Fitting a minibinder around a tryptophan

A tryptophan on a strand, with a phenylalanine and a pair of prolines in nearby loops, marks the binding site on our target, a YbhB/YbcL family Raf kinase inhibitor-like protein from Candidatus Aquicultor secundus.

The target sequence: MKLTSSAFHNNSAIPVKYANTGVPGGQNISIPLGWQDAPAGTKSFAISIIDTSANNWVHWMVINIPAATTSLPEGASGKKMPAGSKELTNTFGTPGYGGPQPPPGSGPHNYVTTIYALNVDTASMSEQPAADRFEQALDGKVLAKTSLTGMFSQ

The starting minibinder, 89 residues long: MEEERRRNLEAFLEWFREVFENQIRYFEKAVERREEALERGEDEEEVRRQLEEVREDFEDQIEELLAAYIMFIKKFREQEGGHHHHHHQ

Modelled complex:
């Protein structure tokens, strides 16, 4: 299974437009995503974006993405999410996508996007899970997962 | 350099306050929604299970906020000490 973004390459800089509004030039636009080669038996997808440089701060979590879905357009969060999908609340305390906002002077942060191909059509979990609880809620349901890492600093 | 460090600290503290307040507001609303569900006569056992989830989520998120604060303060204090210089005479 393969995960890509049209906005940046793996281990490369995330363009500033996708950063949070508190960052100069940030517009809090969710990143575009595309994926392919999901295993046979995939019934839904889940996605997370985690800042692994900030103790797994949650930037985006989505569940119940239909199995026929192969991409999310730029700015989908809160606007053009696939029917049936559910956006959870992030660590900023807001629904959906919250873009990068690393502390100024803290150096580059790694933002890891992970897609999960699931053997269930509906995942059950709380409304605002931390990263480890998100993973725990999917335990035993994941057919495949893969990641895409973007970097950002201010 | 000292001005930049001061601005970075002030920006971080303002941001941290805003995120912390968002989390409190989210928690209060999540509790309020469950209290209203009980008043409407929804299944008490299920609503109380949901309240436990809301509390656990909030506790986890507050721990993440505190971890971010601790990480920032450690790096900020390291920058206060300046550079290590090796001089050979």

Two binder helices lie across the target's Trp57 and Phe92, reaching its Pro103 loop in one direction and its largely polar stretch from Ser126 to Arg133 in the other. Each mutant edits the current lead, the best binder so far. All structures and outcomes here are model predictions, untested by experiment.

1. Does the Arg34Asn/Asp57Ala/Glu64Ser mutant hold the target as well as the starting design? Result: No, it is predicted to hold far less well. The edits remove side chains that form a salt bridge with the target's Glu127 (Arg34) and hydrogen bonds with its Ser126 to Gln128 loop (Asp57) and Asn55 (Glu64). The mutant cannot be placed reliably on the target, so its new contacts are unknown.

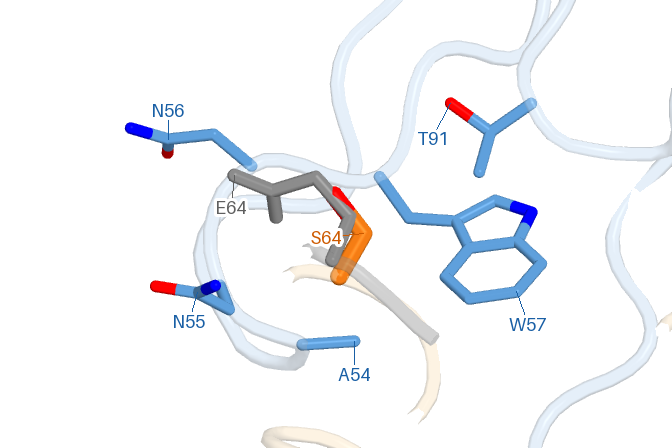
Glu64Ser near the target's Asn55 and Trp57, with the old side chain gray, the new one orange and target residues blue. The close-ups each come from a single predicted structure, whose polar contacts are dashed; only those that persist from model to model count as bonds in the text.

2. Does Gln23Leu/Glu56Met/Glu64Ala loosen the binder's hold? Result: Yes, the predicted hold is reduced. Leu23 only grazes the target's Thr91 and Gln128, where glutamine makes hydrogen bonds. Met56 still meets the target's Arg133 but without a salt bridge, and Ala64 trades a hydrogen bond to its Asn55 for contact with Trp57. The new nonpolar contacts may not repay the lost polar ones.

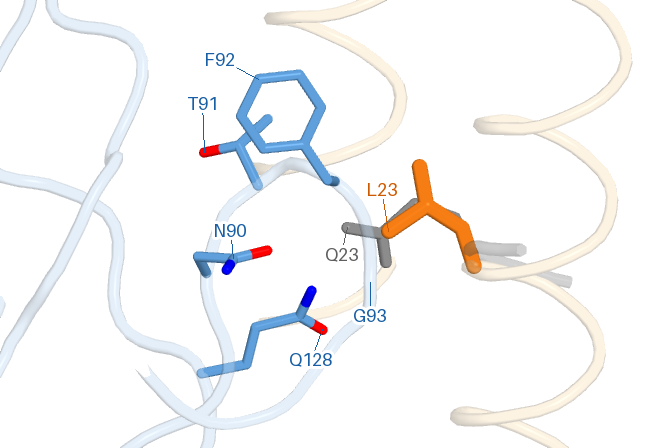
Gln23Leu beside the target's Thr91, Phe92, Gly93 and Gln128.

3. If we make Gln23Leu/Arg34Lys/Gln61His, do we lose affinity? Result: Yes, predicted affinity falls sharply, and no dependable complex emerges. In the lead, both glutamines hydrogen-bond to the target's Thr91 and Gln128. Lysine keeps position 34 positive, but leucine's side chain cannot hydrogen-bond and histidine has a different geometry, so this shared network plausibly suffers.

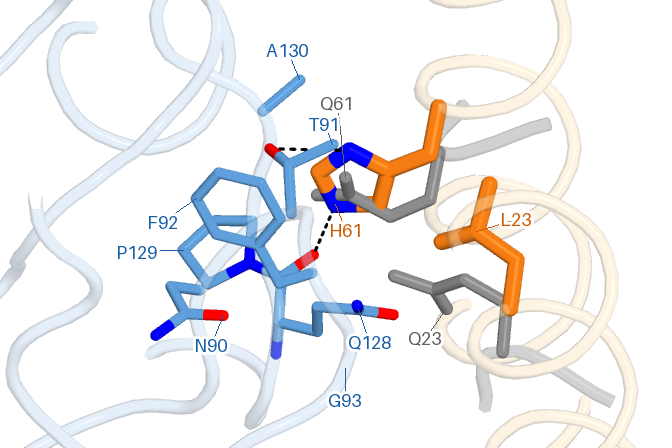
Gln61His and Gln23Leu around the target's Thr91 and Gln128.

4. With Glu53Lys/Asp57Met/Leu65Trp, would the binder hold on more firmly? Result: No, much less firmly, the prediction says. In the lead, Glu53 and Asp57 meet the target's Ser126 loop, while Leu65 rests on its Trp57. The mutant reverses a charge, removes a hydrogen-bonding carboxylate and adds bulk. Without a trustworthy bound structure, these effects cannot be separated.

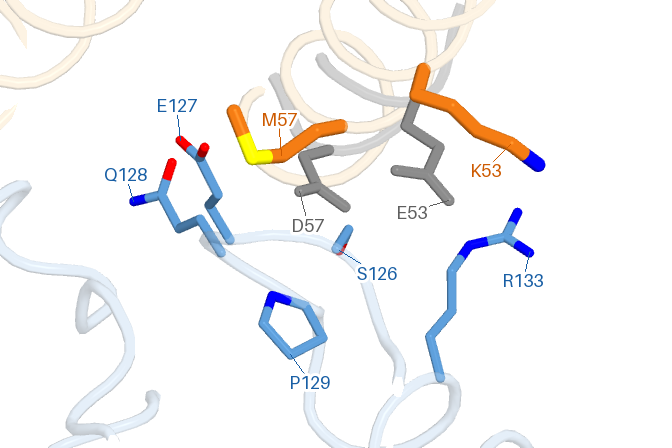
Asp57Met and Glu53Lys facing the target's Ser126, Glu127, Gln128 and Arg133.

5. How does Asn8Asp/Tyr26Arg/Arg34Leu stack up against the current lead? Result: Far behind it on predicted binding. The original Asn8 touches the target's Pro104, Tyr26 lies on its Thr89 and Gln128, and Arg34 pairs with its Glu127. Losing both a ring and a salt bridge could be costly, though the mutant's placement is too uncertain to tell.

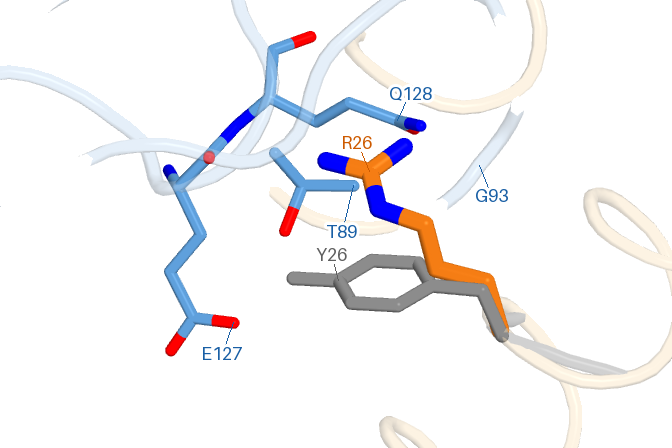
Tyr26Arg, laid onto the lead's pose, near the target's Thr89, Glu127 and Gln128.

6. Does Gln23Thr/Met71Asn/Phe72Tyr damage binding? Result: It does; predicted binding suffers badly. Threonine may be too short for Gln23's hydrogen bonds to the target's Thr91 and Gln128. The other edits add polarity where the lead leans on the target's Ala54 and Pro103. No convincing bound arrangement is available to check either idea.

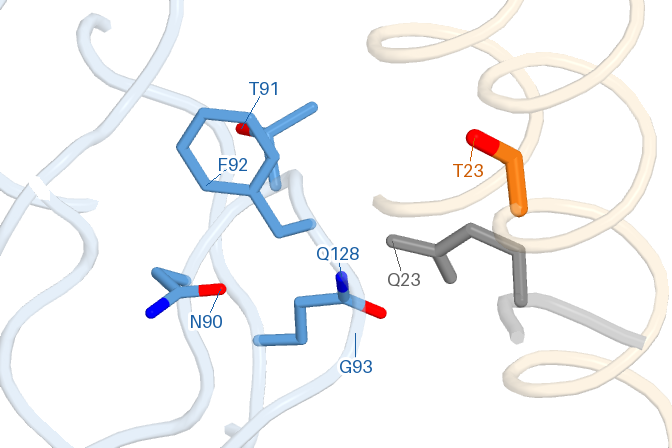
Gln23Thr next to the target's Asn90, Thr91 and Gln128.

7. Does the Trp15Val/Val19Tyr/Gln61Thr mutant hold on as well as the lead? Result: No, its modelled hold is far weaker. Trp15 covers the target's Trp57, Phe92 and Gln101, whereas valine only brushes Gln101. Tyr19 keeps valine's contacts and adds a hydrogen bond to that glutamine, while Thr61 reaches the target's Gln128 but loses Thr91. The two shorter side chains probably give up more than tyrosine adds.

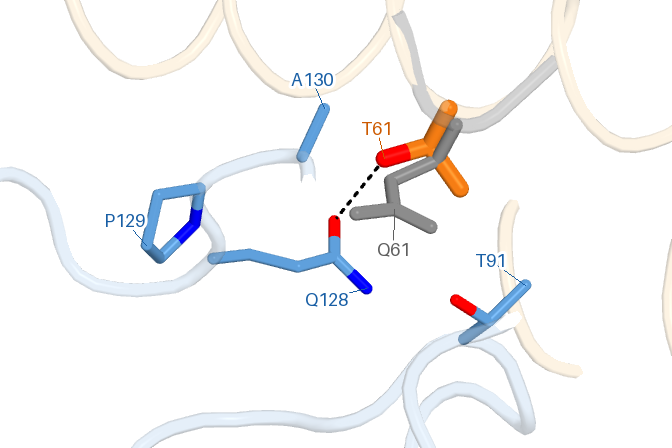
Gln61Thr with the target's Thr91, Gln128, Pro129 and Ala130.

8. Does Arg33Met/Leu65Pro/Phe72Met reduce the binder's grip? Result: Yes, the predicted grip is greatly reduced. Met33 loses the salt bridge to the target's Glu127. Pro65 and Met72 still touch its Trp57 and Pro103, respectively, but the binder's Trp15 slips off Trp57. Proline lacks the backbone hydrogen a helix needs, so it may also distort the second helix.

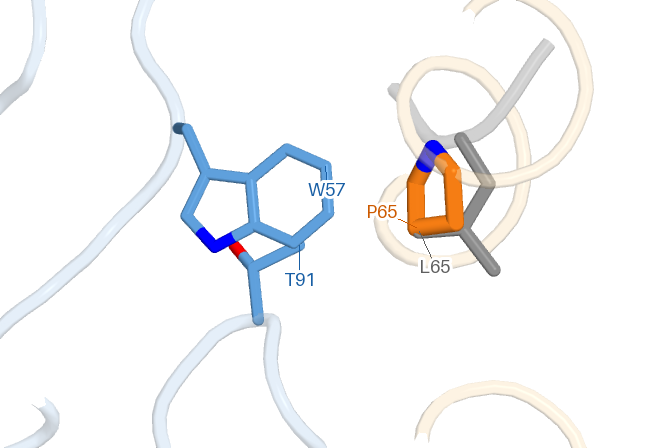
Leu65Pro beside the target's Trp57 and Thr91.

9. If we make Tyr26Phe/Met71Gln/Lys75Met, do we lose affinity? Result: No, we are predicted to gain it. Phe26 replaces a hydrogen bond to the target's Glu127 with packing and stays on Thr89 and Gln128. Gln71 exchanges contact with the target's Ala54 for a hydrogen bond to its Ser53 backbone. Met75 lies along the target's Gly105 and Ser106, giving up lysine's hydrogen bond. A snugger fit to these loops may explain the joint gain, and all three edits enter the new lead.

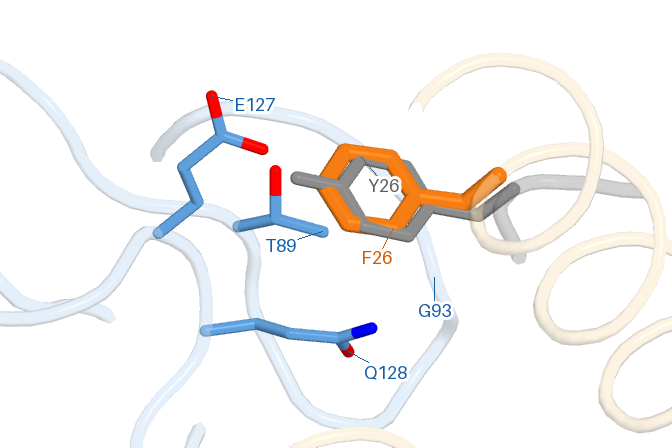
Tyr26Phe among the target's Thr89, Gly93, Glu127 and Gln128.

10. With Glu59Arg/Ala68Thr/Gly82Glu, would the binder hold on more firmly? Result: No, it is expected to hold about as firmly, so the lead stands. Binder positions 59 and 82 make no lasting target contact before or after. Thr68 stays on the target's Trp57 and adds a hydrogen bond to Asn55, perhaps offset by the binder's Asp60 losing its packing against the target's Ala130 and Arg133.

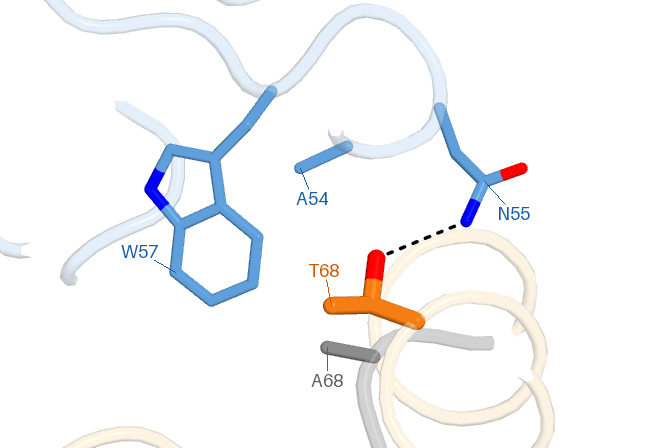
Ala68Thr near the target's Ala54, Asn55 and Trp57.

11. How does Phe26Thr/Glu53Lys/Phe72Val compare with the current lead? Result: Far behind it in computed binding. Thr26 hydrogen-bonds to the target's Gly93 backbone but abandons the ring's contacts with Thr89, Glu127 and Gln128. Lys53 scarcely reaches the target's Ser126, while Val72 still meets its Pro103. Shrinking two aromatic side chains likely leaves less surface buried.

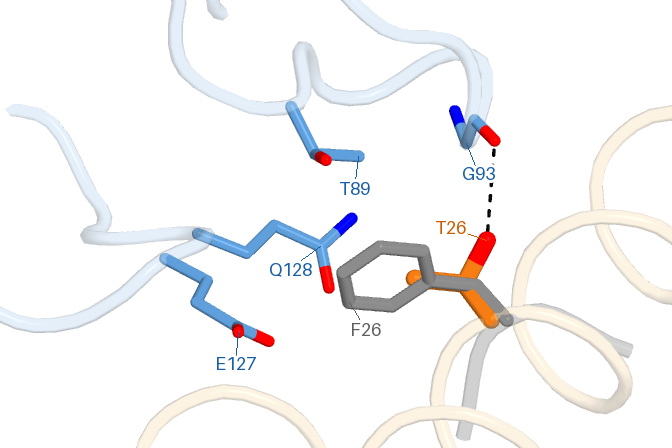
Phe26Thr among the target's Thr89, Gly93, Glu127 and Gln128.

12. Does Trp15Phe/Ala68Thr/His84Glu harm binding? Result: It doesn't; predicted binding is about the same, and the lead is unchanged. Phe15 retains tryptophan's contacts with the target's Trp57, Phe92 and Gln101, suggesting that a smaller ring suffices. Thr68 again bonds to the target's Asn55, and binder position 84 has no steady partner on the target either way.

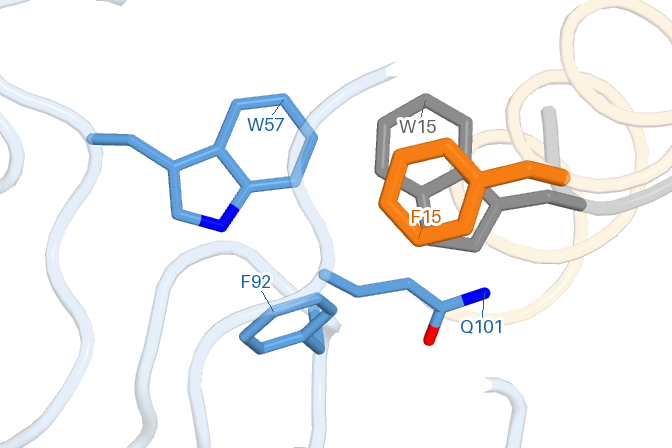
Trp15Phe against the target's Trp57, Phe92 and Gln101.

13. Does the Glu56Asp/Ala68Trp/Met75Gln mutant still hold the target as well? Result: No, it is predicted to hold far less well. The shorter Asp56 loses the salt bridge to the target's Arg133, and Gln75 lets go of its Gly105 and Ser106. Trp68 reaches beyond the target's Trp57 to Ala54, Pro103 and His109, but that extra contact apparently cannot cover the losses.

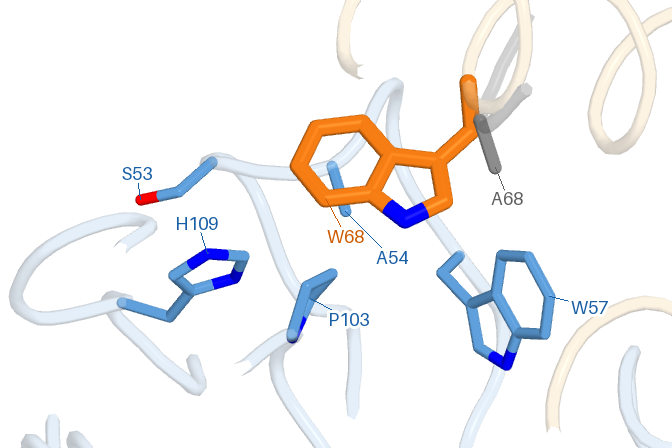
Ala68Trp with the target's Ala54, Trp57, Pro103 and His109.

14. Does Trp15Phe/Glu64Ile/Ala68Thr weaken the binder's hold? Result: No, the predicted hold becomes firmer, and this mutant takes the lead. Where Glu64 rests against the target's Asn55, Ile64 settles on its Trp57. Thr68 hydrogen-bonds to the target's Asn55 and Ala54 backbone, and Phe15 keeps the aromatic contacts. Mutant 12 shares those two edits and only draws level, which suggests that isoleucine's nonpolar fit helps in this setting, although that mutant also differs at position 84.

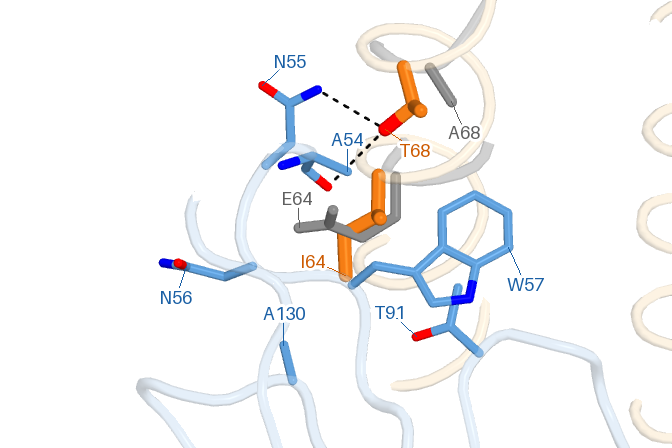
Glu64Ile and Ala68Thr beside the target's Ala54, Asn55 and Trp57.

15. If we make Asp57Asn/Ile64Phe/Phe72Ala, do we lose affinity? Result: Yes, computed affinity falls steeply. The binder's Asn57 keeps a hydrogen bond to the target's Ser126 but loses those to the Glu127 and Gln128 backbone, perhaps because an amide is a poorer acceptor than a carboxylate. Phe64 spreads from the target's Trp57 onto Asn55 and Thr91, while Ala72 no longer reaches its Pro103, Ser106 or His109.

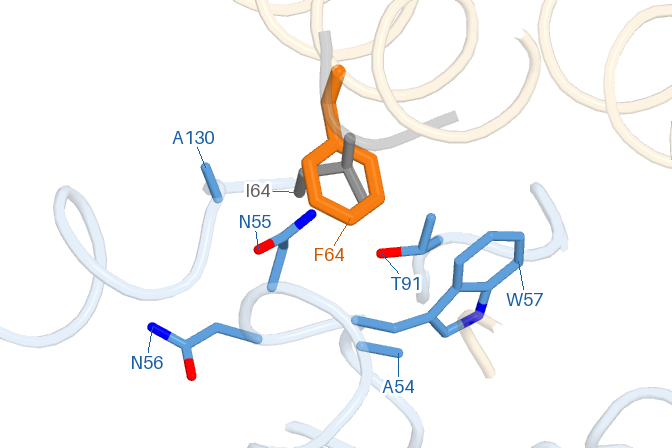
Ile64Phe near the target's Asn55, Trp57 and Thr91.

The best design overall is mutant 14, which carries Trp15Phe/Tyr26Phe/Glu64Ile/Ala68Thr/Met71Gln/Lys75Met and has a confidently predicted interface.

Its sequence: MEEERRRNLEAFLEFFREVFENQIRFFEKAVERREEALERGEDEEEVRRQLEEVREDFEDQIEILLATYIQFIKMFREQEGGHHHHHHQ

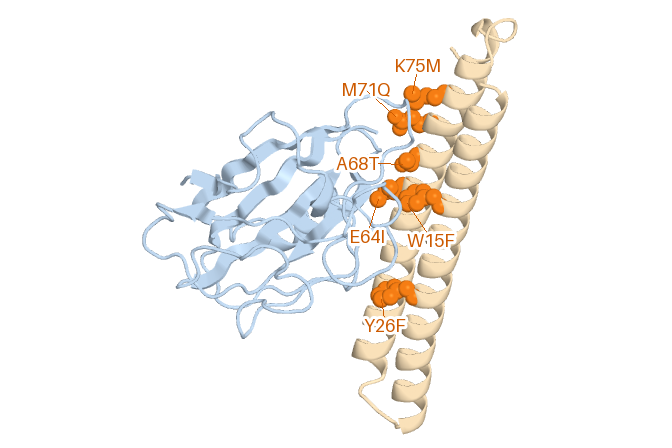
The final complex, with the target pale blue, the binder pale orange and side chains that differ from the start as orange spheres.

What does this target want? The predictions favor a nonpolar cover for its Trp57 and Phe92: rings at binder positions 15 and 16, with Val19, Ile64 and Leu65 alongside. Next to these, the binder's Thr68 and Gln71 offer hydrogen bonds to the target's Ser53 to Asn55. Binder residues Phe12, Phe72 and Met75 suit the target's Pro103 loop, and Phe26 suits its Thr89 and Gln128.

Elsewhere, the predictions favor polar side chains with the reach to meet their partners: Gln23 and Gln61 for the target's Thr91 and Gln128, Asp57 for its Ser126 loop, Arg33 and Arg34 for its Glu127, and Glu56 and Asp60 for its Arg133.

They disfavor mutants that disturb this polar network, swap the rings at binder positions 15, 26 or 72 for small side chains, or put proline in the second helix. Because every mutant carries three edits, these warnings apply more securely to the combinations than to any single change.